Researcher: The target is a copper chaperone from Burkholderiaceae, possibly just one domain of it. Its sequence: MEFLLDHALDDEAARAVKHEIWRVDPDAKVQIDRATSRVTVDSWLFPEEFVVAFEDAGFTVRINDH
The binder is an antibody Fv, and this is its starting heavy and light pair: VH: EVQLVESGGGLVQPGGSLRLSCAASGFTLSSAYIHWVRQSPGKGLEWVARIYPNVGITRYADSVKGRFTISADTSKNTAYLQMNSLRAEDTAIYYCSRTERSPDKRIDYWGQGTLVTVSS VL: DIQMTQSPILLSASVGDRVTITCRASQDIKNYLAWYQQRTNGSPRLLIYSASNLQSGVPSRFSGSRSGTDFTLTISSLQPEDIADYYCQQYHTSLYTFGAGTKVEIK

A model of the two together, with the target as the first chain:
């Protein structure tokens, strides 16, 4: 699953994003493309579980279909 | 052995409230999605709500948003459905069901159900 | 919401007959389709998941298949214990939806 963030990702933002994802699913595999503000998550959960966590951390995100 | 046991169903007047319980055994509640799914002659099987108890994230069907609240107490391995502002169309058998970690998100276990009747 | 259109509503067949129940999704759900059996006074029981995978403990006379958005549950040789209602369900989206059901009876 892929997410598009509304904030530029510096080192602090990247760590915060990973922290929120791993709080939801500690076994998730996370890849961040900071140039495009894309976050790729490999998890068994529905994407909506991560959207709420990002929003609670102060990010606006969109789920990138396909 | 995985078991889901629903309780708390009964007869209630329109506008009333009822709280359902789903006692889980044979697995840890926090490791799964827990769903409520209801069945009525008019609408068949209808998904109502789910919770991911690990972090408490919830989702609801549009037909129950603002009236029903799903919750979990992981220390009791039990999920709940608080039903407020009940309507006649909420009359159904309410099942608790599970989605455990798997390659997909299938429901693999259902409880026996508890009957909720909303009638004046 | 994704609509699941299930047919037939009622199916009467003899013991030993091949029985086919169909379910059509209103949009692409890939292979995220389950089939459930519900006997009288029972709760739903998972038979098939991911369109064609047999759940553990389910008799091998049950099988599932997919062609695009059309899905089929087949009972190769109907048995008396297969008298039940059968439901398809999509789980491609987090808003799970079910077919209206097929009642299977012996005649």
């Amino acid at each position: 699953m892929e997410f598009l963030l509304d904030h530029a990702l510096d080192d602090e933002a990247a760590r915060a994003v990973k922290h929120e994802i791993w709080r939801v699913d500690p076994d998730a595999k996370v890849q961040i493309d900071r140039a495009t503000s894309r976050v790729t998550v490999d998890s068994w959960l529905f994407p909506e579980e991560f959207v709420v966590a990002f929003e609670d951390a102060g990010f606006t995100v969109r789920i990138n279909d396909h | 052995e995985v078991q889901l046991v629903e309780s708390g169903g009964g007869l209630v007047q329109p506008g009333g409230s009822l709280r359902l319980s789903c006692a889980a055994s044979g697995f840890t509640l926090s490791s799964a999605y827990i769903h409520w799914v209801r069945q009525s002659p008019g609408k068949g099987l209808e998904w109502v709500a789910r919770i991911y108890p690990n972090v408490g994230i919830t989702r609801y069907a549009d037909s129950v948003k603002g009236r029903f609240t799903i919750s979990a107490d992981t220390s009791k391995n039990t999920a709940y459905l608080q039903m407020n502002s009940l309507r006649a169309e909420d009359t159904a058998i309410y099942y608790c069901s599970r989605t455990e970690r798997s390659p997909d998100k299938r429901i693999d276990y259902w409880g026996q159900g508890t009957l909720v009747t909303v009638s004046s | 919401d994704i609509q699941m259109t299930q047919s037939p509503i009622l199916l009467s067949a003899s013991v030993g007959d091949r029985v086919t129940i169909t379910c059509r999704a209103s949009q692409d759900i890939k292979n995220y389709l389950a089939w459930y059996q519900q006997r009288t006074n029972g709760s739903p029981r998972l038979l098939i998941y991911s369109a064609s995978n047999l759940q553990s403990g389910v008799p091998s006379r049950f099988s599932g298949s997919r062609s695009g958005t059309d899905f089929t549950l087949t009972i190769s040789s109907l048995q008396p214990e297969d008298i039940a209602d059968y439901y398809c369900q999509q789980y491609h989206t987090s808003l799970y939806t079910f077919g209206a059901g097929t009642k299977v009876e012996i005649k």
What part of the target does it face, and how much of this is measured?

Modeller: None of it is measured: every structure and every binding outcome here is computed. Residues are numbered sequentially along each chain, not by an antibody scheme. The modelled site centers on a target loop, W44, L45 and F46, flanked by acidic residues: D25 and D27 on one side, D42 near the loop, E48 and E49 on the helix after it. The heavy chain does most of the work. Y33, Y52 and K105 cover the loop, R101 pairs with D25 and D27, R50 with E49, and R59 with E48. From the light chain, S94 and Y96 reach F46. This starting design is the first incumbent.

Researcher: Take light Y96 in CDR-L3, which lies against the target's F46. What does Y96E do?

Modeller: It underperforms the incumbent in silico, so the incumbent stays. Y96 offers an aromatic ring to F46. The model finds no dependable placement for E96, and a likely reason is that a charged side chain is a poor partner for a greasy ring.

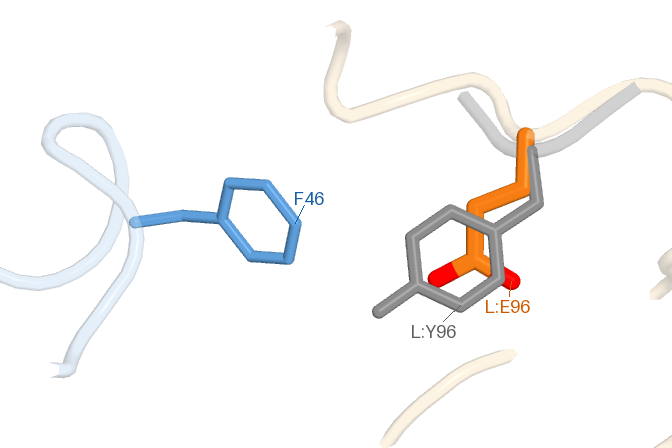
Light Y96E laid onto the earlier design's pose, with the old side chain in gray, the new one in orange and the target's F46 in blue. Here and below, any dashes link polar atoms that lie close in one sampled model; the text goes by what most predictions agree on, which may be fewer bonds.

Researcher: Nearby in CDR-L3, light Y91 sits at the edge of the site. What about Y91L?

Modeller: The calculation neither favors nor disfavors it; the two designs come out about level, and the incumbent is kept. Y91 only grazes the target's F46, and L91 does the same. With so little contact to begin with, swapping an aromatic for a smaller greasy side chain probably has little to act on.

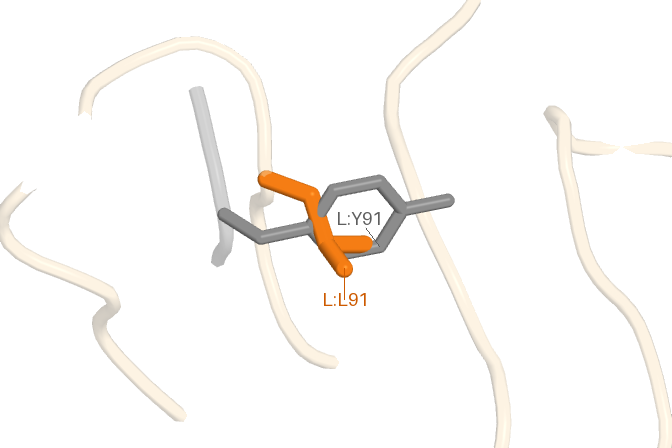
Light Y91L, with no target residue close enough to be drawn.

Researcher: On the heavy chain, N54 in CDR-H2 lies near the target's V24. How does N54H fare?

Modeller: N54H is favored by the calculation and becomes the incumbent. N54 makes only slight contact with V24, whereas the H54 side chain hydrogen-bonds to the backbone of the target's R23. That added polar contact plausibly accounts for the predicted gain.

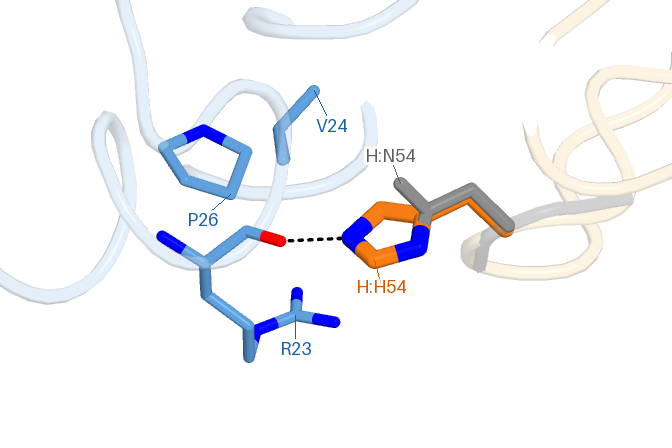
Heavy N54H beside the target's R23, V24 and P26.

Researcher: Heavy Y33 in CDR-H1 touches W44, L45, F46 and E49 of the target. What happens with Y33V?

Modeller: It is expected to hurt badly, and the incumbent is unchanged. Y33 lies against all four residues and also hydrogen-bonds to E49 and to the backbone of F46. V33 has no reliable modelled position. Valine is small and has no polar group on its side chain, so it probably can't replace either the packing or the hydrogen bonds.

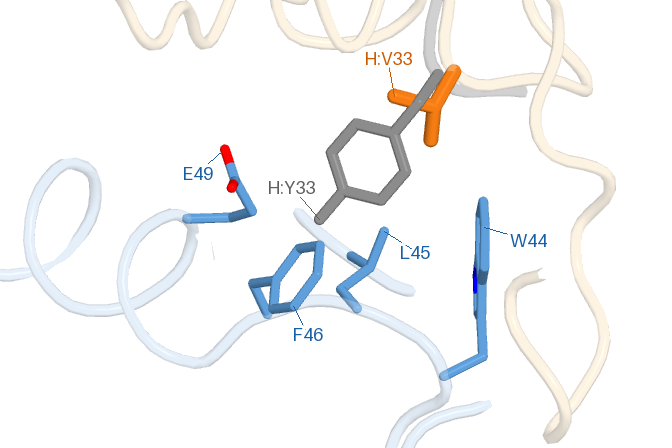
Heavy Y33V laid onto the earlier design's pose, near the target's W44, L45, F46 and E49.

Researcher: Light S94 in CDR-L3 is a small residue between the target's F46 and E48. Would S94F work there?

Modeller: It underperforms by a wide margin in silico, leaving the incumbent in place. S94 packs against F46 and hydrogen-bonds to E48. F94 can't make that hydrogen bond through its side chain, and it is much bulkier, which may be why the model can't place it with confidence.

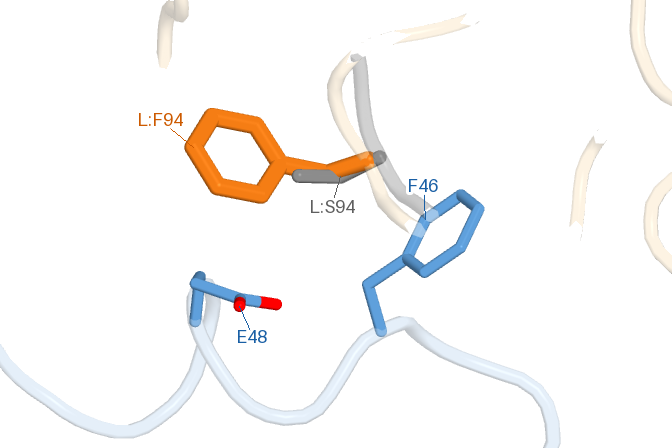
Light S94F near the target's F46 and E48.

Researcher: Heavy R101 in CDR-H3 meets both W44 and the acidic pair D25 and D27. What does R101F change?

Modeller: R101F is strongly disfavored by the calculation, so R101 remains. F101 still packs against the target's W44, but the salt bridges to D25 and D27 are gone. An uncharged ring can't answer those two negative charges, and that is the likely cost.

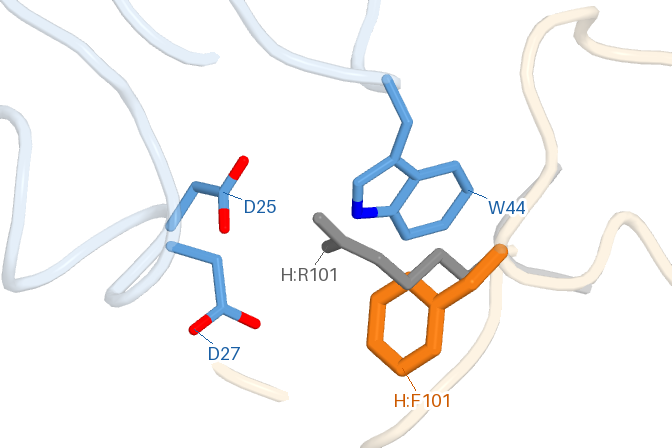
Heavy R101F near the target's D25, D27 and W44.

Researcher: Consider a combined design, heavy Y33M/R59N/R101Y with light T93V. It alters CDR-H1, H2, H3 and L3 together. How does it compare?

Modeller: It falls far behind the incumbent in silico and is not carried forward. Y33 and R101 bring the contacts already described, while R59 and T93 only brush the target's E48 and F46 in this incumbent. None of the four replacements gets a trustworthy position. Losing the tyrosine's hydrogen bonds and the arginine's charge may both matter, but the design can't divide the blame.

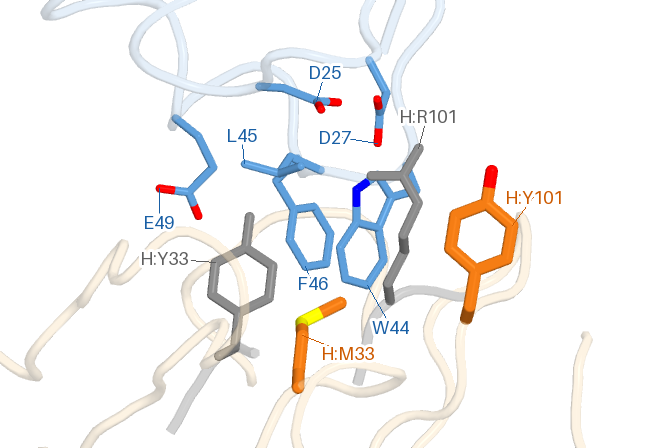
Heavy Y33M and R101Y near the target's D25, D27, W44, L45, F46 and E49.

Researcher: Heavy E100 in CDR-H3 sits by the target's W44, next to R101. What is the effect of E100Y?

Modeller: This edit outperforms the incumbent in silico and replaces it. Its own contacts hardly explain why: E100 and Y100 both touch W44 only lightly, though heavy Y52 now packs on W44 as well. One possible reason is that the edit removes a negative charge from a binder facing an acidic site.

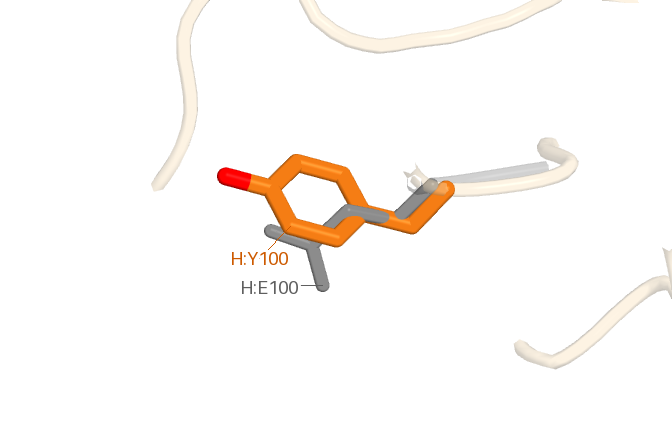
Heavy E100Y, with no target residue close enough to be drawn.

Researcher: Now a design with heavy L29I/I57T/P103K and light Y32D. Positions 57 and 103 are near the target; heavy 29 and light 32 have no steady contact with it. What comes of it?

Modeller: The combination is expected to help, and it becomes the incumbent. I57 packs on the target's E49 and V52, while T57 hydrogen-bonds to E49. P103 merely skims W44, while K103 forms a salt bridge with D42. Heavy I29 and light D32 still touch nothing steadily. Elsewhere, R50 gives up its salt bridge with E49 and packs on F46, and V55 packs on V24. The new polar and charged contacts suit an acidic surface, but four edits arrive together, so none can claim the gain.

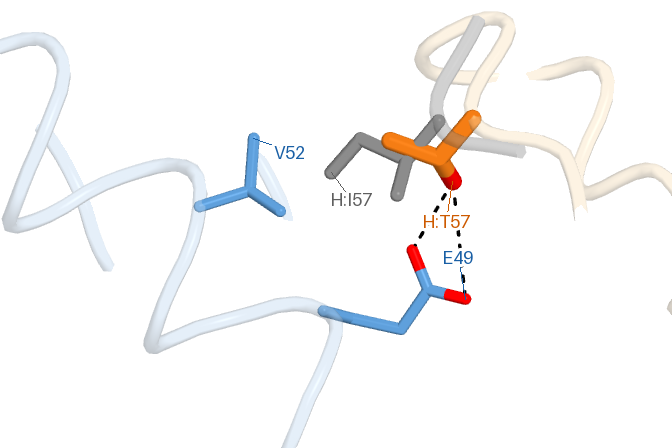
Heavy I57T near the target's E49 and V52.

Researcher: Back to heavy Y33, with the target's E49 in reach. Could a positive charge serve there, as in Y33K?

Modeller: Y33K is heavily disfavored by the calculation, and Y33 stays. K33 does form a salt bridge with E49 and still packs on W44. But the contacts with L45 and F46 disappear, including the hydrogen bond to the F46 backbone, and K103 loses its salt bridge with D42. R50 regains E49 and S102 gains a hydrogen bond to D27, yet the prediction still drops sharply. The new charge apparently doesn't make up for the lost aromatic ring.

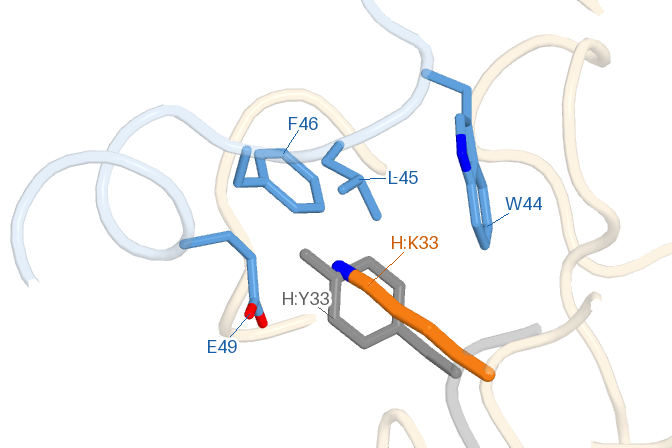
Heavy Y33K near the target's W44, L45, F46 and E49.

Researcher: What about heavy Y52L/R59N/S102R with light Y96F? Y52 and R59 are in CDR-H2, S102 is in CDR-H3, and light 96 faces the target's F46.

Modeller: That design is expected to hurt a great deal, so the incumbent holds. L52 keeps W44, L45 and E49 but loses V24 and the hydrogen bond to its backbone. N59 gives up the salt bridge with E48 and just touches E49. R102 contacts W44 as faintly as S102 did, and light F96 still packs on F46. K103 also loses D42. Missing polar and charged contacts are a reasonable suspect, though the mixture hides which edit matters most.

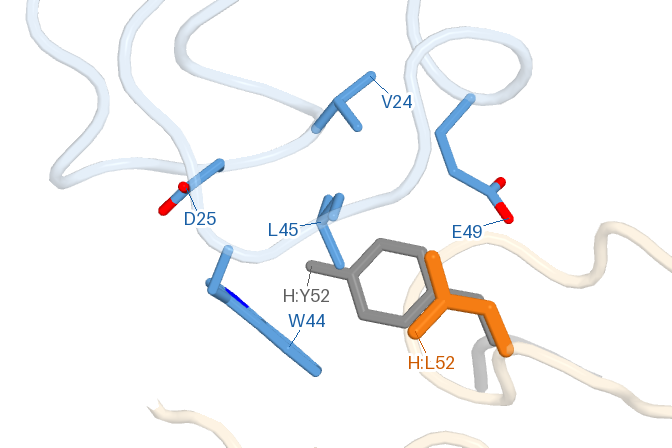
Heavy Y52L near the target's V24, D25, W44, L45 and E49.

Researcher: Then take heavy Y52L by itself. How does that design do?

Modeller: Alone, Y52L still underperforms by a large margin in silico, and Y52 is retained. L52 again packs on the target's W44, L45 and E49, and again V24 and its backbone hydrogen bond are lost, along with the K103 to D42 salt bridge. Leucine's side chain can't hydrogen-bond, which probably explains part of the drop.

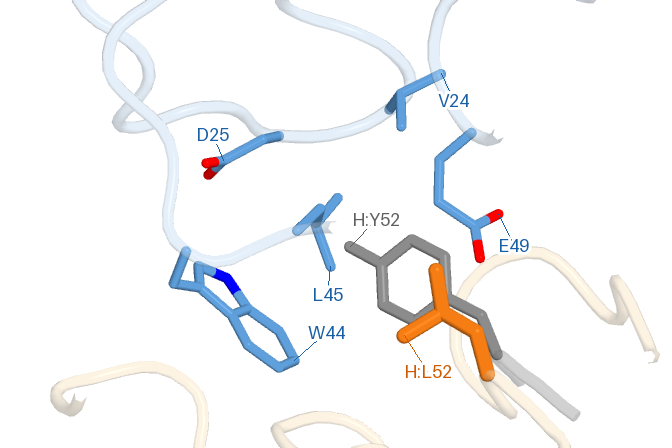
Heavy Y52L as a single edit, near the target's V24, D25, W44, L45 and E49.

Researcher: Heavy R101 now pairs with the target's D27 and packs on W44. Does R101Y, with a ring that also carries a hydroxyl, do the job?

Modeller: The calculation disfavors it strongly; R101 stays. Y101 packs on W44 but has no salt bridge to D27. T57 gains packing on V52, while K103 loses D42. The hydroxyl carries no positive charge, so it is likely a weak substitute beside an aspartate.

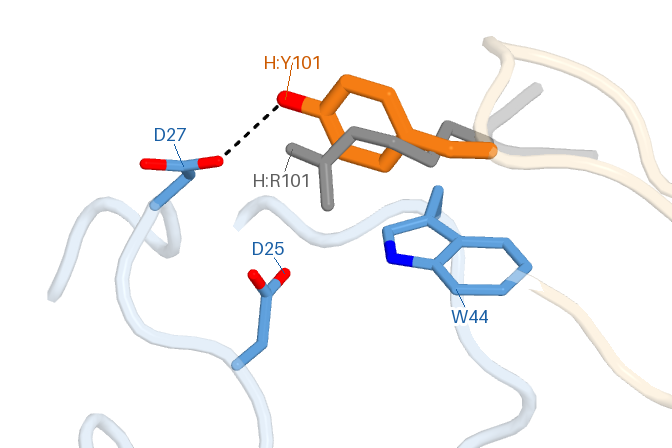
Heavy R101Y near the target's D25, D27 and W44.

Researcher: Next, heavy Y33R/T57S/Y100D with light S94A. What does the prediction say?

Modeller: It says this design is much worse than the incumbent, which therefore stands. The incumbent's Y33 grips the W44 to F46 loop and E49, T57 hydrogen-bonds to E49, Y100 lightly touches W44, and light S94 serves F46 and E48. None of the four new side chains has a pose worth trusting. Y100D puts a negative charge back near an acidic site, which may contribute, but the edits can't be separated.

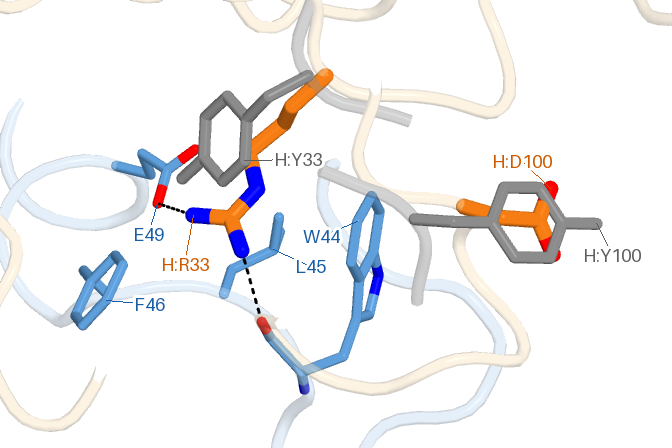
Heavy Y33R and Y100D near the target's W44, L45, F46 and E49.

Researcher: And heavy T57I/Y100E/K103P with light D32Y? That returns four positions to their starting residues.

Modeller: It underperforms in silico, though less drastically than many of the others, and the incumbent is kept. I57 packs on E49 and V52 in place of T57's hydrogen bond to E49. P103 has no steady contact, so the salt bridge with D42 is gone. Position 100 still only skims W44, and light 32 still touches nothing steadily. R50 regains a salt bridge with E49 and R59 packs on E48, without rescuing the prediction. Losing the lysine's charge is a plausible part of the cost, but only a part of a joint result.

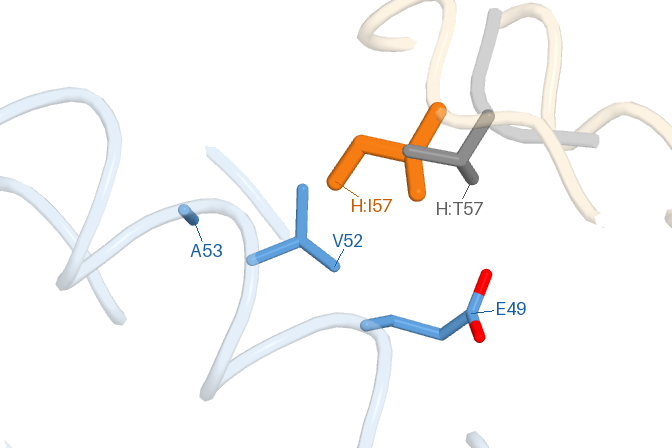
Heavy T57I near the target's E49, V52 and A53.

Researcher: What about heavy Y33F/Y52L/V55D/S102R, where Y33F keeps the ring and drops only the hydroxyl?

Modeller: The design is expected to hurt severely, and the incumbent remains. Y33 and Y52 supply the loop contacts and hydrogen bonds already described, V55 packs on the target's V24, and S102 barely meets W44. No replacement is placed with confidence. Y52L is costly on its own, so this design can't show what Y33F does alone.

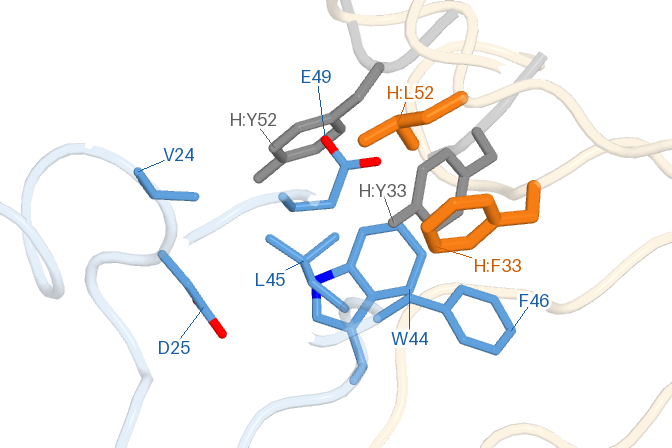
Heavy Y33F and Y52L near the target's V24, D25, W44, L45, F46 and E49.

Researcher: Which design is the overall best, then?

Modeller: The incumbent that carries heavy L29I/N54H/I57T/E100Y/P103K and light Y32D. It is predicted to be far better than the start, with moderate confidence in its modelled interface. Its heavy and light sequences: VH: EVQLVESGGGLVQPGGSLRLSCAASGFTISSAYIHWVRQSPGKGLEWVARIYPHVGTTRYADSVKGRFTISADTSKNTAYLQMNSLRAEDTAIYYCSRTYRSKDKRIDYWGQGTLVTVSS VL: DIQMTQSPILLSASVGDRVTITCRASQDIKNDLAWYQQRTNGSPRLLIYSASNLQSGVPSRFSGSRSGTDFTLTISSLQPEDIADYYCQQYHTSLYTFGAGTKVEIK

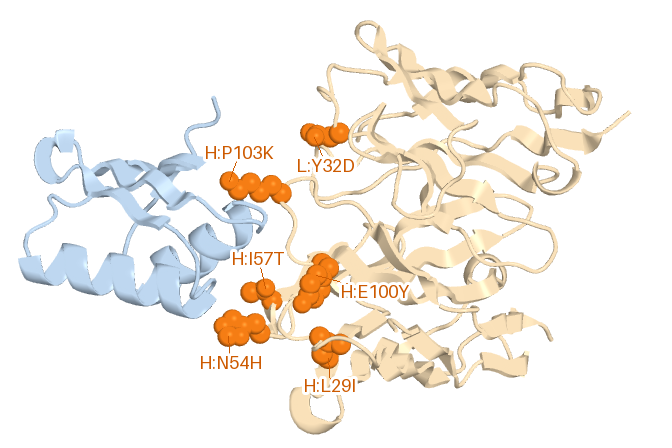
The whole final complex, with the target in pale blue, the binder in pale orange and the side chains that differ from the start as orange spheres.

Researcher: What does this target want from a binder?

Modeller: The predictions favor aromatic side chains that can also hydrogen-bond over the W44, L45 and F46 loop. Heavy Y33 is the clearest case: valine and lysine each fail there alone, and methionine, arginine and phenylalanine appear only in losing combinations. Heavy Y52 is similar, since leucine keeps much of the packing and still loses heavily.

Around the loop, the acidic residues favor positive charge. Heavy R101 needs both its charge and its contact with W44, because phenylalanine and tyrosine keep only the latter. K103 opposite D42 and R59 opposite E48 fit the same pattern, but their edits were always mixed with others. Heavy 54 favors a histidine that reaches the R23 backbone. Heavy 100 favors tyrosine over glutamate, for reasons the contacts leave unclear. T57, hydrogen-bonded to E49, looks useful but is never tested alone.

On the light chain, position 94 favors a small polar serine over a bulky phenylalanine, and position 96 favors an aromatic over glutamate. Position 91 seems tolerant, at least of leucine.

So the predictions advise against trading the key tyrosines for side chains that only pack or only carry charge, against removing the arginine that faces D27, against bulk at light 94, and against negative charge facing F46.